Designing a minibinder for a Butyrivibrio DUF5082 protein

The target is a DUF5082 domain-containing protein from Butyrivibrio, or possibly one domain of it. Its binding site is helical and mixes nonpolar, aromatic and polar side chains. The starting binder has 63 residues, arranged as two helices joined by a loop.

Target sequence: MGHQIVTKELRERPEIREKIDNCQNLIDTLTECKEAADGYQSSADSAVESCNTVVYEECEYLSGIYHDDIYIPYRDGFFEDIGTLDEGCATMFGEIDEIIEFLEEMISELEKDLYEEVEVVHWIYDD

Starting binder: MESIKKYLKTAKKVVEIFKKDYEHQKELGVLSKETLERQKESAESLEKNYENFKEVANKNFGI

Modelled complex:
């Protein structure tokens, strides 16, 4: 035959754990967003460097005509677009930092209510 | 909350800027094929992250 023992145990509140996990997912997404934008900016810097190292120095005649009338106007348009991209990223990074701070504060507040005390019934059998 | 709305507006614009710049870089023709592919992947990741953040934020904050 057996008898019942009741104990009090702490468990996570699933609705609070879910909210914390969602906040962390948002933080991770924003961190990945910054990494993707940084990666793009780094590649764009390489493109700028490539534009500045195109081999016109070794062919003065071709450099004169192609460089002034075709390449430079096209390159300058590209440099302007990179400037616009850099400004947009800087604004976005500032906004991301503010959101991450807000989410970290929200996680901290949620953690205060994460656990609850529950009664757990155990059956113990003599034998 | 207001910061999340600001981000959604800014990030949508940045995604569009990245897509435009990628097409410009393709036409410029001075980048290696590998570098262009990395830029394409970065722009796609940025858009995917924007859409994911928008979806989760809407679900959790009603935005």
């Amino acid at each position: 035959m057996g008898h019942q023992i009741v104990t009090k145990e702490l468990r996570e509140r699933p609705e609070i754990r879910e909210k914390i996990d969602n906040c962390q997912n948002l933080i991770d997404t924003l961190t990945e967003c910054k990494e993707a934008a940084d990666g793009y900016q780094s590649s764009a810097d390489s493109a700028v460097e490539s534009c500045n190292t195109v081999v016109y120095e070794e062919c003065e005649y071709l450099s004169g005509i192609y460089h002034d009338d075709i390449y430079i106007p096209y390159r300058d348009g590209f440099f302007e677009d990179i400037g616009t991209l850099d400004e947009g990223c800087a604004t976005m990074f500032g906004e991301i930092d503010e959101i991450i701070e807000f989410l970290e504060e929200m996680i901290s507040e949620l953690e205060k209510d994460l656990y609850e005390e529950v009664e757990v019934v155990h059956w113990i059998y003599d034998d | 909350m207001e910061s999340i709305k600001k981000y959604l507006k800014t990030a949508k614009k940045v995604v569009e800027i990245f897509k435009k710049d990628y097409e410009h870089q393709k036409e410029l023709g001075v980048l290696s094929k590998e570098t262009l592919e990395r830029q394409k992947e970065s722009a796609e990741s940025l858009e995917k992250n924007y859409e994911n953040f928008k979806e989760v934020a809407n679900k959790n904050f009603g935005i």

Every structure and outcome here is computed, with no affinity measured. Each mutant is made from the best design so far, the incumbent, and compared with it. Swaps always name binder residues.

1. Problem: What does Y7R do in the first helix? Solution: It causes a large predicted loss. The tyrosine lies against the target's L30, C33, M92, I96 and I99, while the mutant has no reliable placement on the target. Putting a charged group among these nonpolar side chains is probably costly. The starting design remains the incumbent.

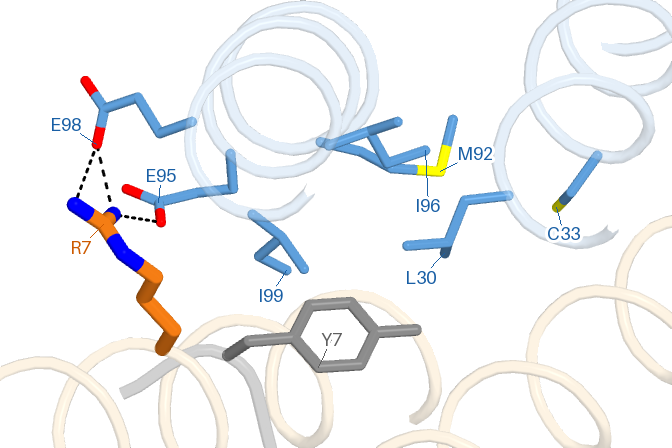
Y7R near the target's L30, M92, I96 and I99, with the old side chain gray, the new one orange and target residues blue. In every panel, a dashed line is a polar contact in that particular model; the text follows the consensus of the predictions, so the two can differ.

2. Problem: How does T35I fare in the second helix? Solution: The prediction is essentially unchanged. Threonine and isoleucine both only graze the target's S43, so the added nonpolar surface seems to find little use. The binder's A43 also slips from the target's Y40. The swap is not kept.

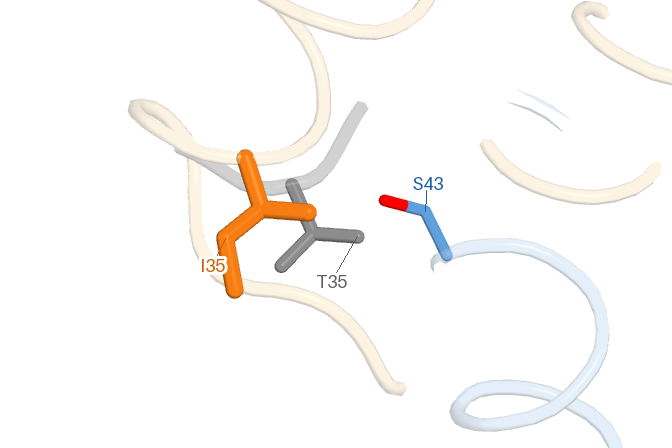
T35I beside the target's S43.

3. Problem: What follows from adding a hydroxyl to the first helix with F18Y? Solution: A predicted loss follows. Phenylalanine contacts the target's A37, Y40, L85 and C89 and has a hydrogen bond to Y40 involving the backbone. Tyrosine loses that bond and the A37 contact, and other contacts shift across the interface. The hydroxyl may fit poorly in this largely nonpolar space. F18 stays.

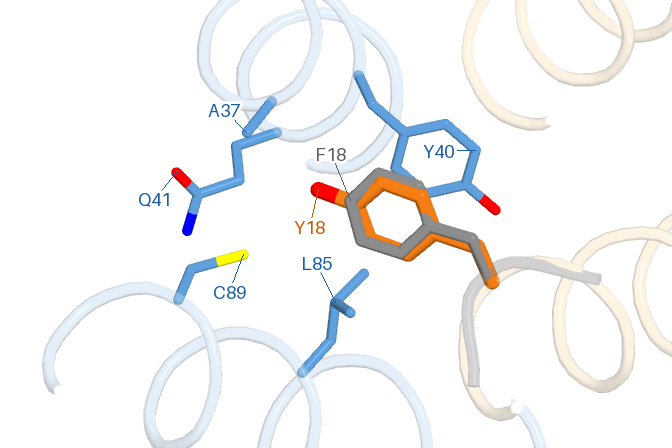
F18Y among the target's A37, Y40, L85 and C89.

4. Problem: What about the same swap in the second helix, F53Y? Solution: The predicted loss is large. Phenylalanine rests on the target's L26 and L30, but with tyrosine no dependable complex emerges. Leucine side chains offer a hydroxyl no hydrogen-bond partner, and there may be no room for it either. F53 stays.

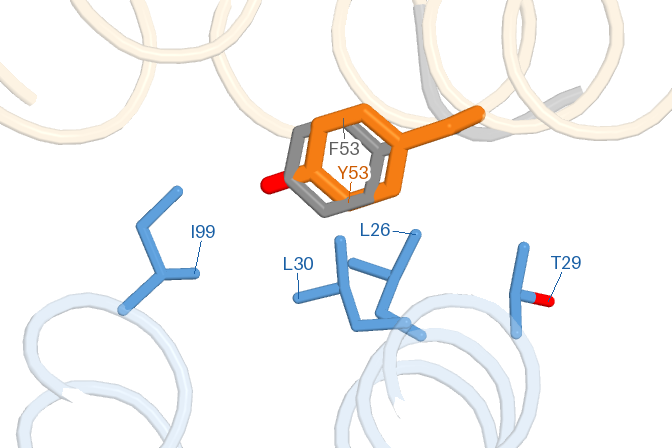
F53Y near the target's L26, T29, L30 and I99.

5. Problem: Does S45A, in the second helix, change anything? Solution: The prediction holds about level. Serine and alanine each just brush the target's A36, suggesting that the hydroxyl contributes little. Elsewhere, the binder's N52 loses its hydrogen bond to the target's T29 without evident cost. The incumbent stands.

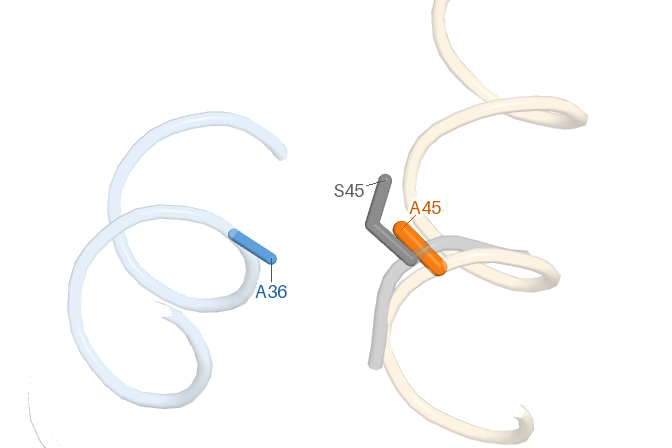
S45A beside the target's A36.

6. Problem: What happens one turn farther along, with N49L? Solution: This gives a predicted gain. Asparagine contacts the target's E32 and C33; leucine keeps both and adds T29. A nonpolar side chain plausibly covers the cysteine and the carbon-rich parts of its neighbours better than an amide does. Leucine also favors a helix. This mutant becomes the incumbent.

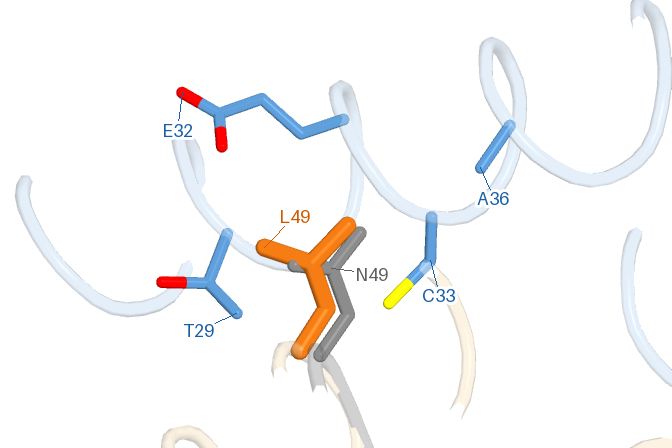
N49L with the target's T29, E32, C33 and A36.

7. Problem: How does L31A + F53K + A57L compare? Solution: It suffers a large predicted loss. In the incumbent, loop residue L31 meets the target's A47, F53 covers the target's L26 and L30, and A57 lies at the fringe of L26. The mutant cannot be placed with confidence. Lysine against the leucines is a likely problem, though the smaller loop residue or added bulk at 57 could contribute. None is kept.

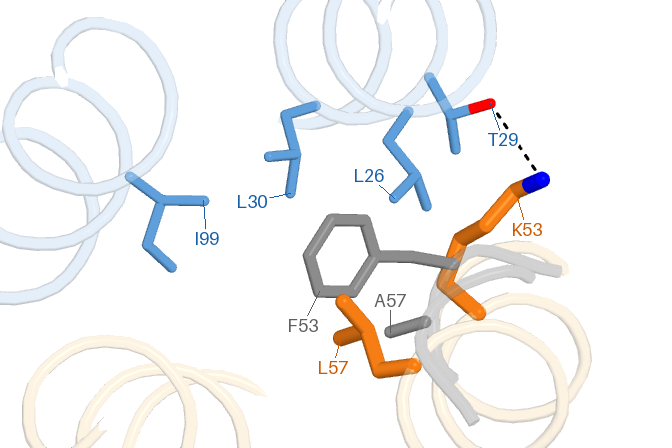
F53K + A57L near the target's L26, T29, L30 and I99.

8. Problem: What is the effect of V30I in the loop? Solution: The result is a predicted loss. Valine touches the target's A47 and C51, whereas isoleucine leaves A47 and meets S50, C51 and V54. The longer side chain may nudge the loop out of position, but the contacts alone do not explain the loss. V30 stays.

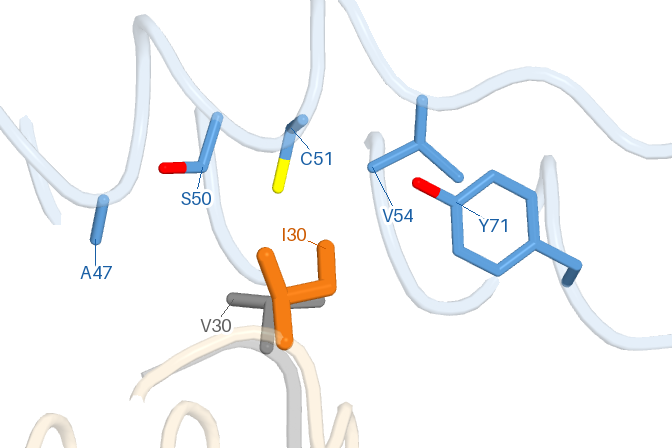
V30I near the target's A47, S50, C51 and V54.

9. Problem: Where does Y7I + S45I + Y50M leave the design? Solution: It shows neither a predicted gain nor a loss. I7 keeps the tyrosine's contacts with the target's M92, I96 and I99 but gives up L30. In the second helix, I45 and M50 settle against the target's A36 and C33, respectively, which their predecessors only skim. Taken with Y7R, this suggests that nonpolar character matters more than a ring at position 7, although the other swaps could be masking a cost. The incumbent stands.

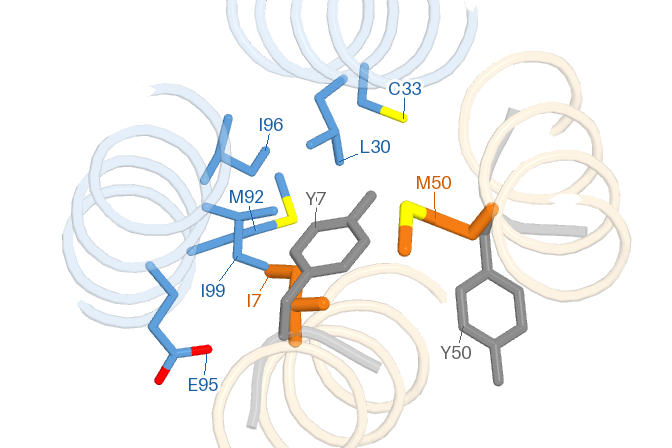
Y7I + Y50M near the target's L30, C33, M92, I96 and I99.

10. Problem: What comes of D21N + Q25S + K33E + N60Q? Solution: Together they yield a predicted gain. Like the aspartate before it, N21 hydrogen-bonds to the target's Y40 and touches L85, but it brings no negative charge near the target's D81. S25 largely withdraws from the target's F78, and binder position 33 has no lasting contact before or after. Q60 retains the packing and hydrogen bond with the target's N22, and also reaches C23 and K19, bonding to the K19 backbone. Longer reach and reduced repulsion are both plausible reasons, but no swap is tested alone. All four enter the new incumbent.

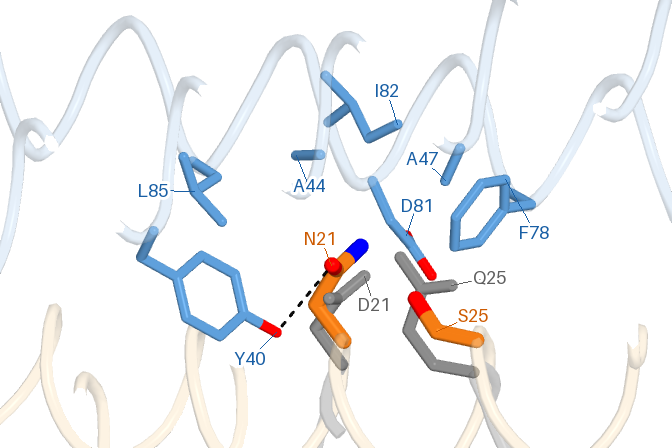
D21N + Q25S near the target's Y40, A47, F78, D81 and L85.

11. Problem: How does Y22N + L31S + L46V + F53Q perform? Solution: A large predicted loss results. Beforehand, Y22 has a backbone-mediated hydrogen bond with the target's Y40, while L31, L46 and F53 rest on the target's A47, C33 and L26/L30, respectively. Afterward, the binding arrangement is uncertain. Every swap shrinks a side chain, and those at 31 and 53 turn nonpolar contacts polar, so lost packing is a reasonable inference. The blame cannot be divided, and none is kept.

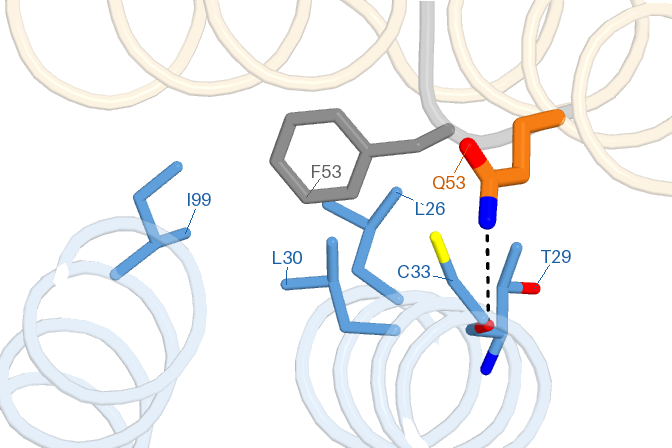
F53Q near the target's L26, L30, C33 and I99.

12. Problem: What does L28V + T35I + L49M bring? Solution: It brings a predicted loss. L28, in the first helix, spans the target's Y71, Y74 and F78, but valine reaches only F78. I35 now contacts the target's S46 and A47 and has a backbone-mediated bond with S43. M49 meets the same target residues as leucine: T29, E32 and C33. Since T35I is neutral in the starting design, reduced contact with the aromatic cluster is the likeliest cause, though it is not isolated. The incumbent stands.

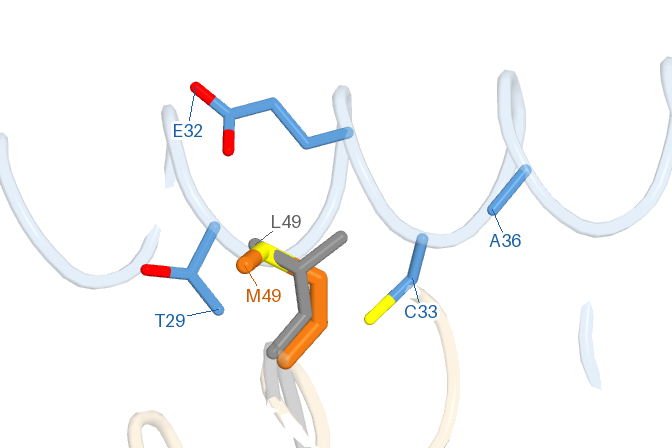
L49M with the target's T29, E32, C33 and A36.

13. Problem: What is the outcome of K20I + F53L + A57R? Solution: The mutant takes a large predicted loss. K20 and A57 originally make only glancing contact with the target's D81 and L26, respectively, while F53 sits on L26 and L30. No trustworthy pose remains. Leucine is nonpolar but may not fill the space as the flat ring does. Arginine near the target's L26, or removal of a positive charge near D81, could also hurt. None is kept.

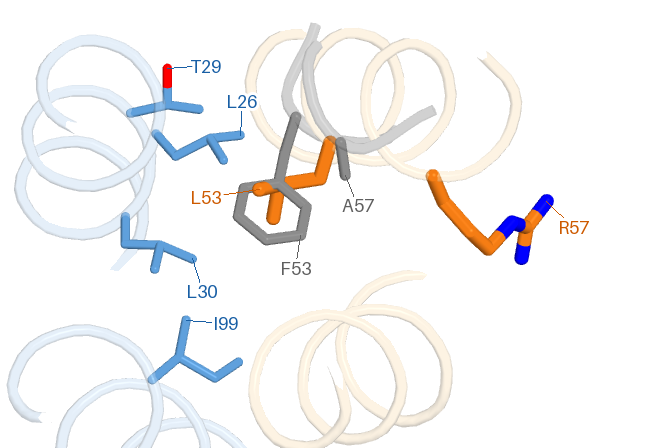
F53L + A57R, laid onto the earlier design's pose, near the target's L26, T29, L30 and I99.

14. Problem: Does E2N, at the start of the first helix, matter? Solution: It makes no appreciable predicted difference. Neither side chain has a persistent target contact, which probably explains why removing the charge does so little. The binder's K6 picks up the target's E95, but the swap is not kept.

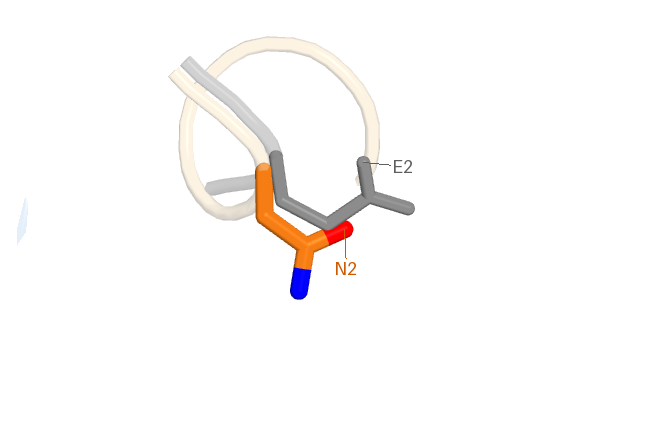
E2N, with no target residue close enough to be drawn.

15. Problem: How does F18W + A43E + L46A + F61I fare? Solution: The predicted loss is large. In the incumbent, F18 sits among the target's A37, Y40, L85 and C89, and A43 grazes the target's Y40. The binder's L46 meets the target's C33, and F61 covers F102, L103 and M106. The mutant finds no convincing placement. Tryptophan may crowd a space where tyrosine already does poorly, glutamate adds charge at the interface, and the smaller residues at 46 and 61 may leave gaps. Their effects cannot be separated, and none is kept.

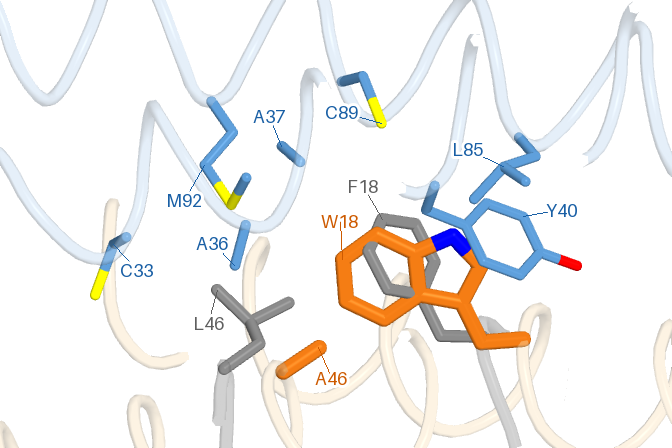
F18W + L46A near the target's C33, A37, Y40, L85 and C89.

16. Problem: What happens with S3F + A43I + N52Q? Solution: The combination earns a predicted gain. In the first helix, F3 trades serine's hydrogen bond with the target's E98 for contact with I99 and F102, and the binder's M1 also reaches F102. I43 presses against the target's Y40, which alanine only skims. Q52 keeps asparagine's hydrogen bond to the target's T29 but loses the one to N25. Added nonpolar contact probably outweighs the lost bonds, though the credit belongs to the group. All three are carried forward.

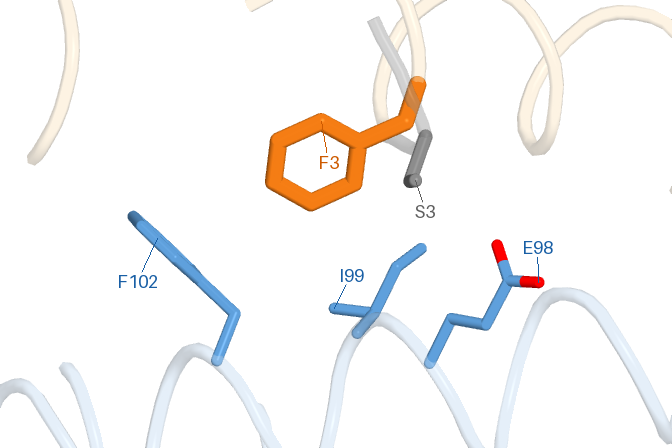
S3F beside the target's E98, I99 and F102.

The best design is mutant 16, which carries S3F + D21N + Q25S + K33E + A43I + N49L + N52Q + N60Q. It shows a large predicted gain over the start, and its interface is modelled with confidence.

Final binder: MEFIKKYLKTAKKVVEIFKKNYEHSKELGVLSEETLERQKESIESLEKLYEQFKEVANKQFGI

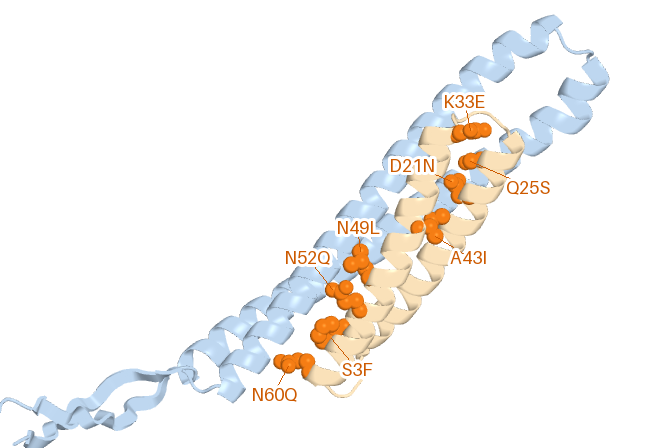
The final complex, with the target pale blue, the binder pale orange and side chains that differ from the start as orange spheres.

For this target, the predictions favor nonpolar contact along both binder helices. Phenylalanine is preferred at binder position 53, against the target's L26 and L30, and at 18, among A37, Y40, L85 and C89. Even an added hydroxyl is unfavorable at either. Position 7 appears to need a sizeable nonpolar side chain facing the target's M92, I96 and I99. Leucine at 49, over the target's T29, E32 and C33, is the only predicted gain traced to a single swap, and valine outperforms isoleucine at loop position 30.

Evidence from combined swaps is less certain. It supports phenylalanine at 3 and 61 near the target's F102, isoleucine at 43 against Y40, and leucine at 28 against Y71, Y74 and F78. It also supports neutral amides at binder positions 21, 52 and 60, which hydrogen-bond to the target's Y40, T29 and K19/N22, respectively.

The predictions argue against placing charges or hydroxyls in the nonpolar patches, and probably against shortening the side chains that cover them. They show little to gain from the swaps tried at the peripheral binder positions 2, 35 and 45.